# Nanobody variants against a Bacteroidota DUF2019 domain-containing protein

Target, the DUF2019 domain-containing protein: MTKRLEISRTEIEEKFLQHSVQHGVLYVNGDYKKANKLHKELHNLYNHAKEQREEELFSEMLDNPDEYVKLWAAIFTLKSKPDIAENILKKLSTNSKVKMTASATLHLWKEGKLELLL

Starting nanobody: QVQLQESGGGLVQAGGSLRLSCTTSGLTFIIFDMSWFRQAPGEEREFVGAIRWGGDGTDYADSVKGRFTISRDNAKNTFYLQMNSLKTEDTAVYYCAAGVLSIDSEARWYAYWGQGTQVTVSS

The predicted pose of the binder on its target:
């Protein structure tokens, strides 16, 4: 018997906040195995939010003070609100602890190659 | 536009060494994580190792730990795979790949790929 996974909006938000920060720390420190696992978890959260029509929660996170949260919130907002998300990524790419990642993400998005994350 | 090109492949005896290079071009600034993969005939592409562009983070597949070393020369926009103590099972086409946010064994997570360079280890 297959159980369906049901995730409340609140649980998506809590896991997104936790996973985006954890991914950021692990990625910067070069722990790729753990960072890869968290990337897959974030990808799954994004898909759950889309299936449940809760993806607006990511754009609500764009002004979060944590730069790792801002990064992931912008990534997950790119398709729905590209102008706003691109502006956040541009700001992160100039003076933040995620500047290299934000620059690479924006580059991939503008070349139409960001499908890997979404 | 990022373009990747591998070089340094060839024929080597078991126990020998080779150094592969991956040169990036099309940008004045390299901002991607770099990974090495390999593929033997009839097998799936296998993760070899990765290095983060901005830090000292590296990771290796268990099958190559202690024998292979990934490094980079930022002045030349070049990434290296130093392969020591080579075994016949290391025979494969070696690819460099570039991505962001995470690198794992699945090819779908990489945006850019080189054309590959053949490494053949003879007994």

Numbering runs sequentially along each chain, not by an antibody scheme. The site is helical. One side presents target His23, Tyr27, Tyr32, Asn36 and His39, while the other runs from target Met100 to Leu117. The binder's CDR1 and CDR2 loops touch both sides, and CDR3 also reaches target Trp72 and Ile75. Nothing here is measured: all structures and binding effects are computed predictions. Each variant is made from the template, the best design so far.

## 1. Ala111→Leu

Ala111→Leu in CDR3 is predicted to weaken binding greatly. The alanine rests against target Leu108 and Lys113, whereas the variant cannot be placed reliably. A branched side chain may need more room than this spot offers.

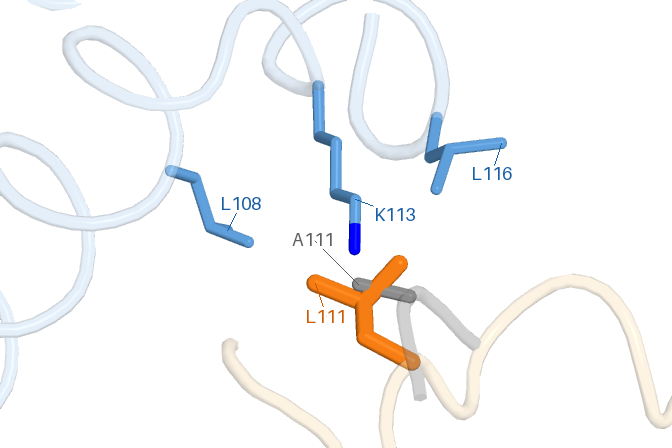
Ala111→Leu near target Leu108, Lys113 and Leu116, with the old side chain gray, the new one orange and target residues blue. Only one of the repeated predictions is pictured each time, with dashes for its possible hydrogen bonds; the text counts only contacts that most of the models share.

## 2. Asp104→Asn

Asp104→Asn in CDR3 is predicted to be beneficial and becomes the template. The neutral amide still touches target Asn36 but gives up the salt bridge to target Lys40. Elsewhere, binder Arg52 gains packing and a backbone hydrogen bond with target Tyr27, and binder Lys65 no longer sits near the like-charged target Lys33. These indirect changes may outweigh the lost bridge.

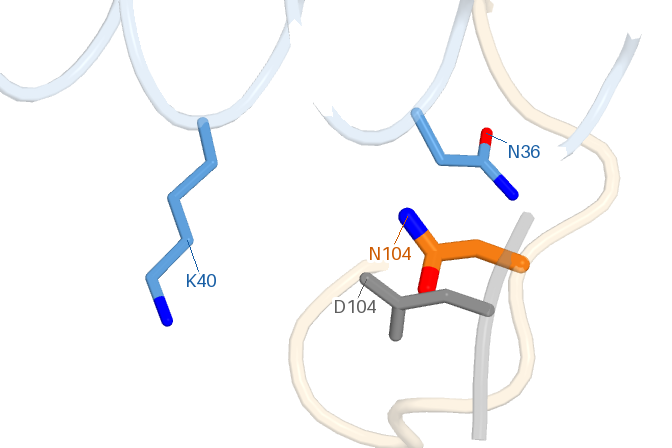
Asp104→Asn beside target Asn36 and Lys40.

## 3. Asp33→Trp

With Asp33→Trp in CDR1, the nanobody is expected to be a much weaker binder. Aspartate hydrogen-bonds to target Tyr27, and no dependable complex emerges with tryptophan. The bulky indole probably cannot stand in for a small hydrogen-bond acceptor.

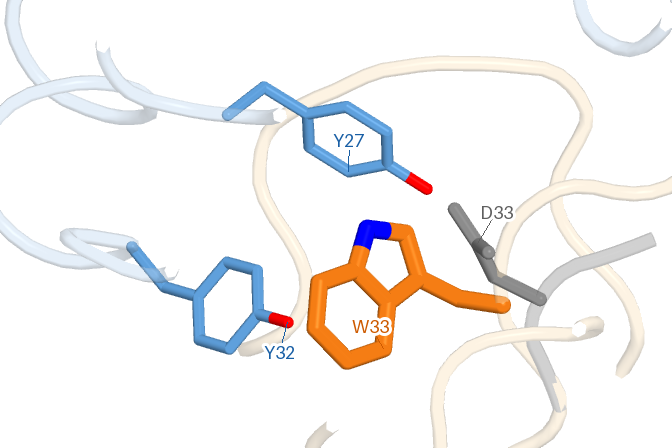
Asp33→Trp, laid onto the template's pose, near target Tyr27 and Tyr32.

## 4. Arg52→Ser

The CDR2 variant Arg52→Ser is predicted to bind worse. Arginine lies against target Tyr27 and Tyr32, hydrogen-bonding to the latter and to the backbone of target Tyr27 and Val28. Serine retains only the bond to Tyr32, apparently too short to reach the rest.

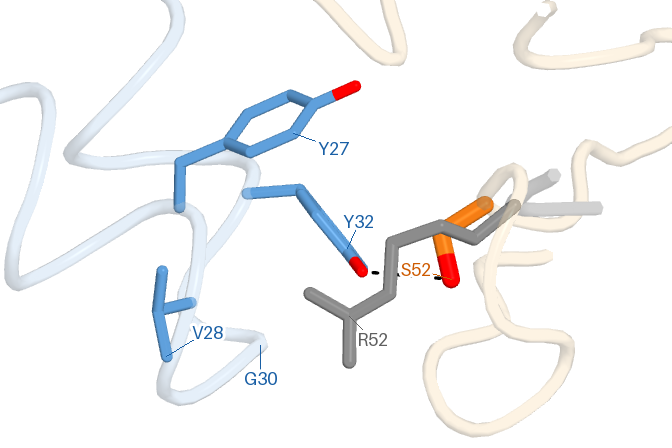
Arg52→Ser with target Tyr27, Val28 and Tyr32.

## 5. Ile31→Val

Ile31→Val in CDR1 is predicted to be neutral, so the template stands. Contact shifts from target Ser103 and Ala104 to target Met100, plausibly an even trade between small patches of packing.

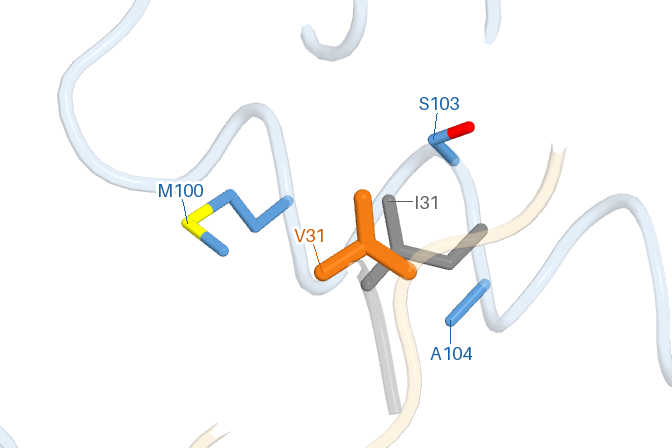
Ile31→Val near target Met100, Ser103 and Ala104.

## 6. Asp33→Met

Asp33→Met is predicted to be strongly deleterious. Methionine loses the hydrogen bond to target Tyr27 and finds no lasting partner. CDR1 contacts also rearrange: binder Ile31 and Phe32 leave target Ala104, and binder Ile30 takes their place. The polar contact may help hold this loop in register.

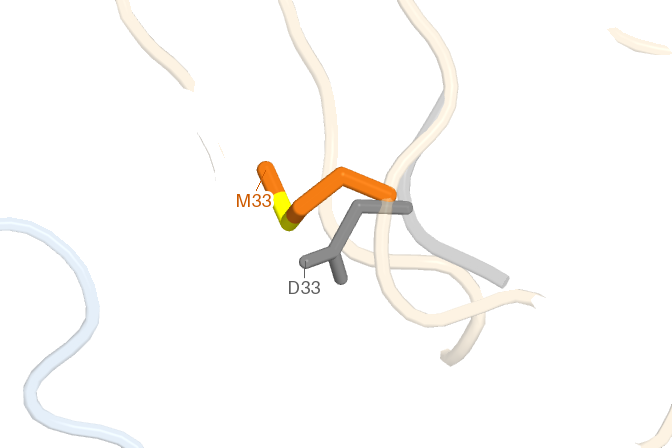
Asp33→Met, with the template laid onto the new pose and no target residue close enough to draw.

## 7. Leu27→Asp

Swapping Leu27→Asp in CDR1 leaves predicted binding about the same, and the swap is not kept. Leucine touches target His107, while aspartate has no steady partner. Binder Tyr112 switches its hydrogen bond from target His107 to Glu111, which also bonds to the backbone of binder Gln1, perhaps compensating.

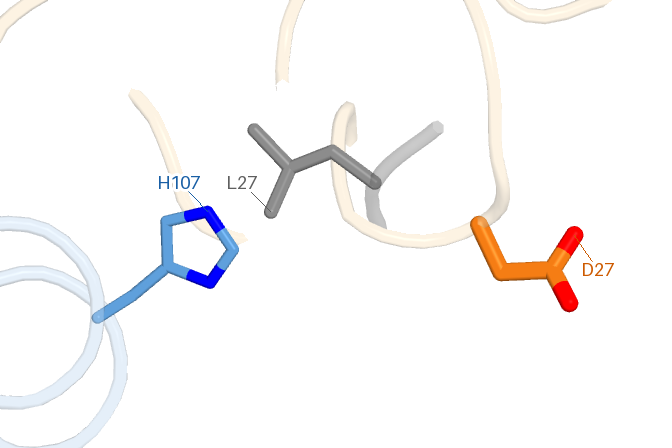
Leu27→Asp beside target His107.

## 8. Phe32→Leu and Tyr110→Asn

Together, Phe32→Leu in CDR1 and Tyr110→Asn in CDR3 are predicted to weaken binding sharply. The phenyl ring covers target Ala104, His107 and Leu108, while the tyrosine only grazes target Leu116. The variant has no reliable placement. Losing the phenyl ring seems the likelier cause, but neither swap is tested alone.

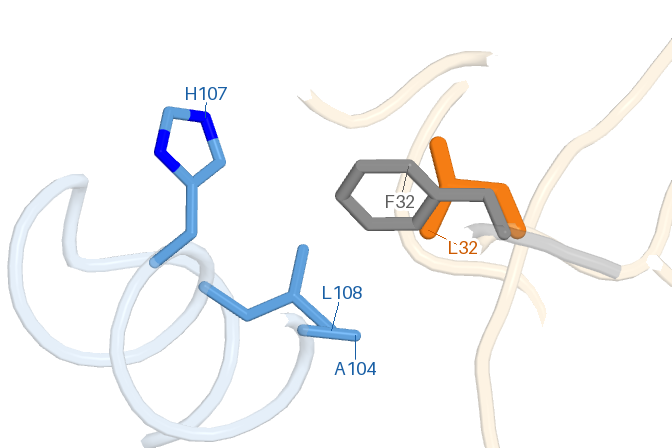
Phe32→Leu against target Ala104, His107 and Leu108.

## 9. Ile31→Phe and Leu101→Gly

The variant carrying Ile31→Phe and Leu101→Gly is predicted to bind far worse. Phenylalanine keeps the contacts with target Ser103 and Ala104 and adds Met100. In CDR3, leucine nestles among target His39, Trp72, Ile75 and Thr101, with a backbone hydrogen bond to target His23; glycine merely brushes the surface. An emptied pocket is a plausible cause, though the two effects are not separated.

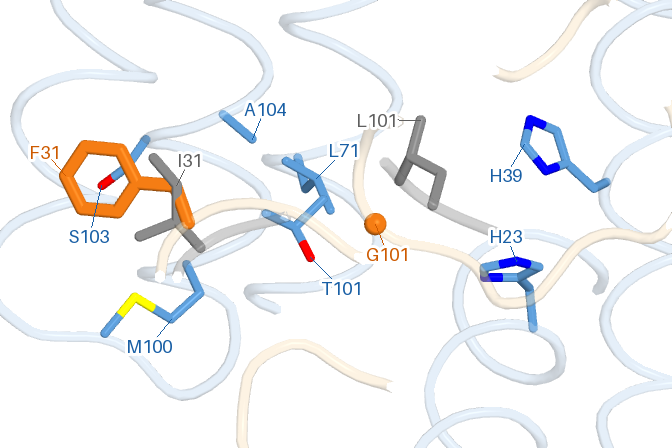
Leu101→Gly and Ile31→Phe with target His23, His39, Met100, Thr101 and Ala104.

## 10. Tyr112→Asp

Tyr112→Asp in CDR3 is predicted to be deleterious. Tyrosine hydrogen-bonds to target His107 and spreads across it, Leu108 and Lys113. Aspartate contacts only target Lys113, forming a salt bridge, and binder Val100 loses packing too. The charge pair apparently cannot repay the lost aromatic surface.

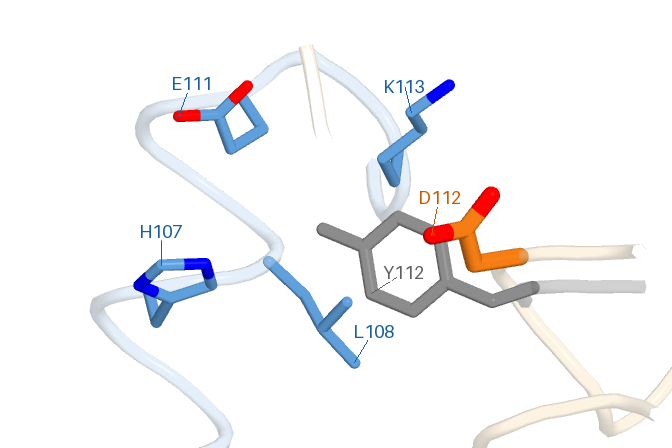
Tyr112→Asp near target His107, Leu108 and Lys113.

## 11. Ile103→Leu

Little change in binding is predicted for Ile103→Leu in CDR3, and isoleucine stays. Both isomers lean on target Tyr32 and hydrogen-bond through their backbone to target Asn36, suggesting that the branch position matters little.

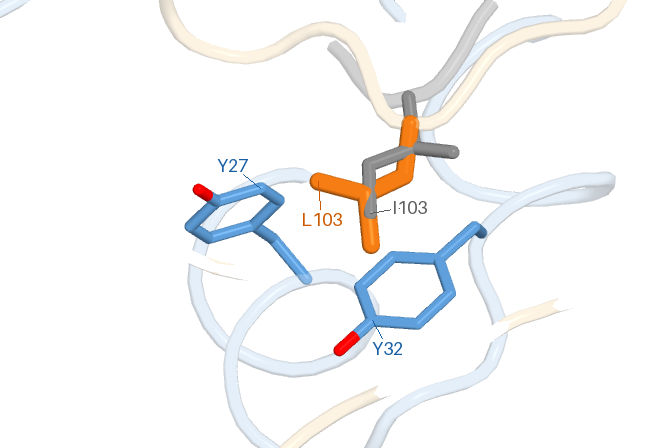
Ile103→Leu beside target Tyr27 and Tyr32.

## 12. Arg108→Phe

The CDR3 variant Arg108→Phe is expected to be a far weaker binder. Arginine hydrogen-bonds to target His43, which a phenyl ring cannot do, and the variant's placement is uncertain. That bond alone may not explain so large a drop.

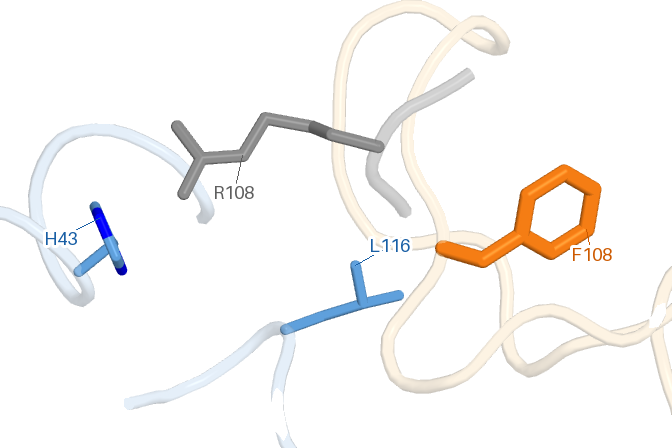
Arg108→Phe, laid onto the template's pose, near target His43 and Leu116.

## 13. Leu101→Ser

Leu101→Ser is predicted to weaken binding severely. No convincing complex forms once a small hydroxyl side chain replaces the leucine against target Trp72 and Ile75. This single swap supports the inference that the pocket needs hydrophobic bulk.

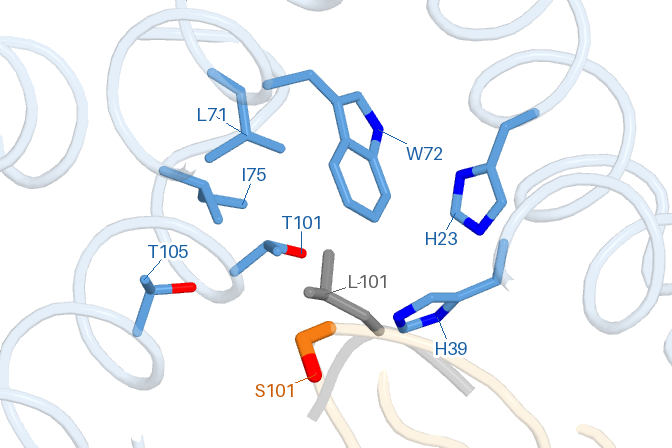
Leu101→Ser among target His23, His39, Trp72, Ile75 and Thr101.

## 14. Arg52→His and Glu106→Leu

Pairing Arg52→His with Glu106→Leu in CDR3 is predicted to be highly deleterious. Histidine still meets target Tyr27 and Tyr32 but makes none of arginine's hydrogen bonds. Leucine settles against target Lys40, which glutamate scarcely reached, and binder Lys65 again approaches target Lys33. Both lost bonds and poorer charge matching could contribute.

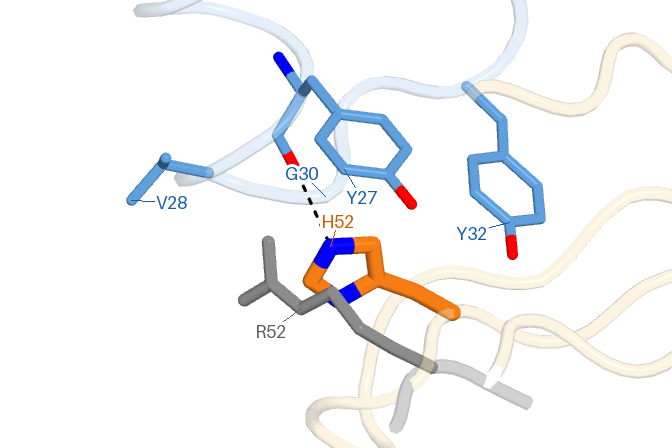
Arg52→His with target Tyr27, Val28 and Tyr32.

## 15. Arg52→Ser and Leu101→Gly

With both Arg52→Ser and Leu101→Gly, the design is predicted to bind much worse. It loses the side chains that reach the target Val28 backbone and the Trp72 pocket, and no trustworthy pose remains. The drop exceeds that of Arg52→Ser alone, suggesting that glycine adds its own cost.

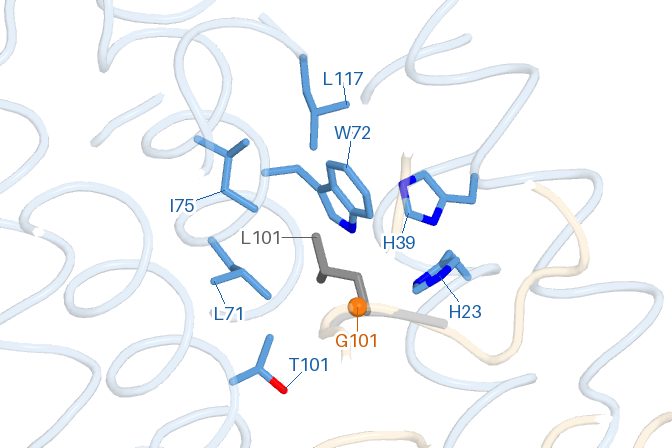
Leu101→Gly among target His23, His39, Trp72, Ile75 and Leu117.

## 16. Asp33→Glu and Trp53→Asn

Asp33→Glu with Trp53→Asn in CDR2 is predicted to strengthen binding greatly, and both enter the template. Glutamate preserves the hydrogen bond to target Tyr27 and adds packing against it. Where tryptophan rested on target Met100, asparagine hydrogen-bonds to target Thr101, and binder Ile30 now covers the methionine. Better-placed polar groups may explain the gain, but neither swap can be credited alone.

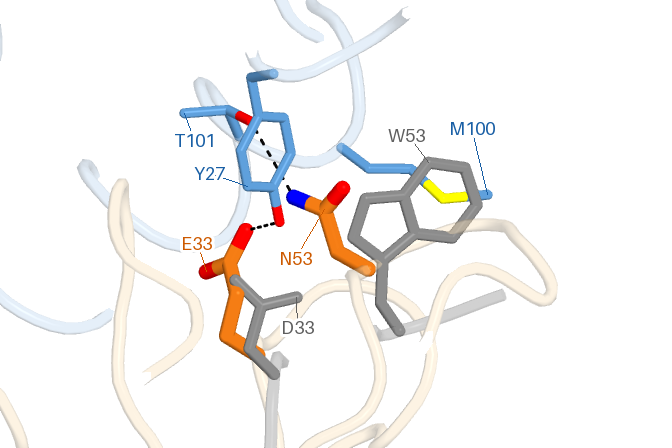
Trp53→Asn and Asp33→Glu near target Tyr27, Met100 and Thr101.

## 17. Ile31→Asp

The Ile31→Asp variant is expected to be a stronger binder and becomes the template. In the preceding design, isoleucine touches target Met100, Ser103 and Ala104. Aspartate keeps the methionine contact and hydrogen-bonds to the serine, something the nonpolar side chains tried here cannot do. That bond may explain the gain, although contacts also shift in all three loops.

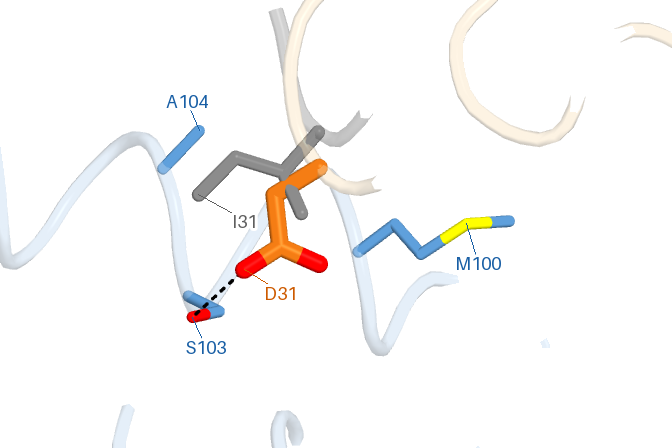
Ile31→Asp near target Met100, Ser103 and Ala104.

## The resulting design and the target's preferences

The best design overall: QVQLQESGGGLVQAGGSLRLSCTTSGLTFIDFEMSWFRQAPGEEREFVGAIRNGGDGTDYADSVKGRFTISRDNAKNTFYLQMNSLKTEDTAVYYCAAGVLSINSEARWYAYWGQGTQVTVSS

It carries Ile31→Asp, Asp33→Glu, Trp53→Asn and Asp104→Asn. Its interface is modelled with confidence, and it is predicted to bind far better than the start.

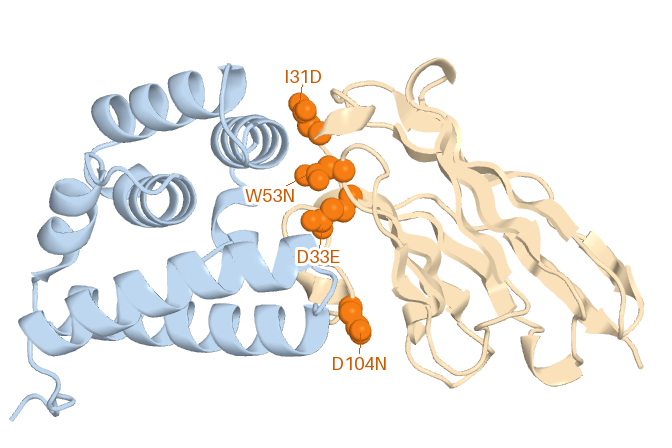
The whole final complex, with the target pale blue, the binder pale orange and side chains that differ from the start as orange spheres.

The predictions favor a hydrophobic anchor surrounded by well-placed polar groups. Binder Leu101 supplies the anchor near target Trp72, and Arg52 supplies a long hydrogen-bond donor that reaches the target backbone. Binder position 33 suits a carboxylate facing target Tyr27, best as glutamate paired with binder Asn53. Binder Asp31 suits target Ser103, and neutral Asn104 is preferred beside target Asn36. Near target His107, the predictions favor aromatic binder Tyr112 and, less certainly, Phe32. They also favor keeping binder Arg108 and the small Ala111.

Binder positions 27 and 103 tolerate the swaps tried. The changes to avoid are a small side chain at 101, a shorter one at 52, a large nonpolar one at 33, 108 or 111, and trading the ring at 112 for a salt bridge.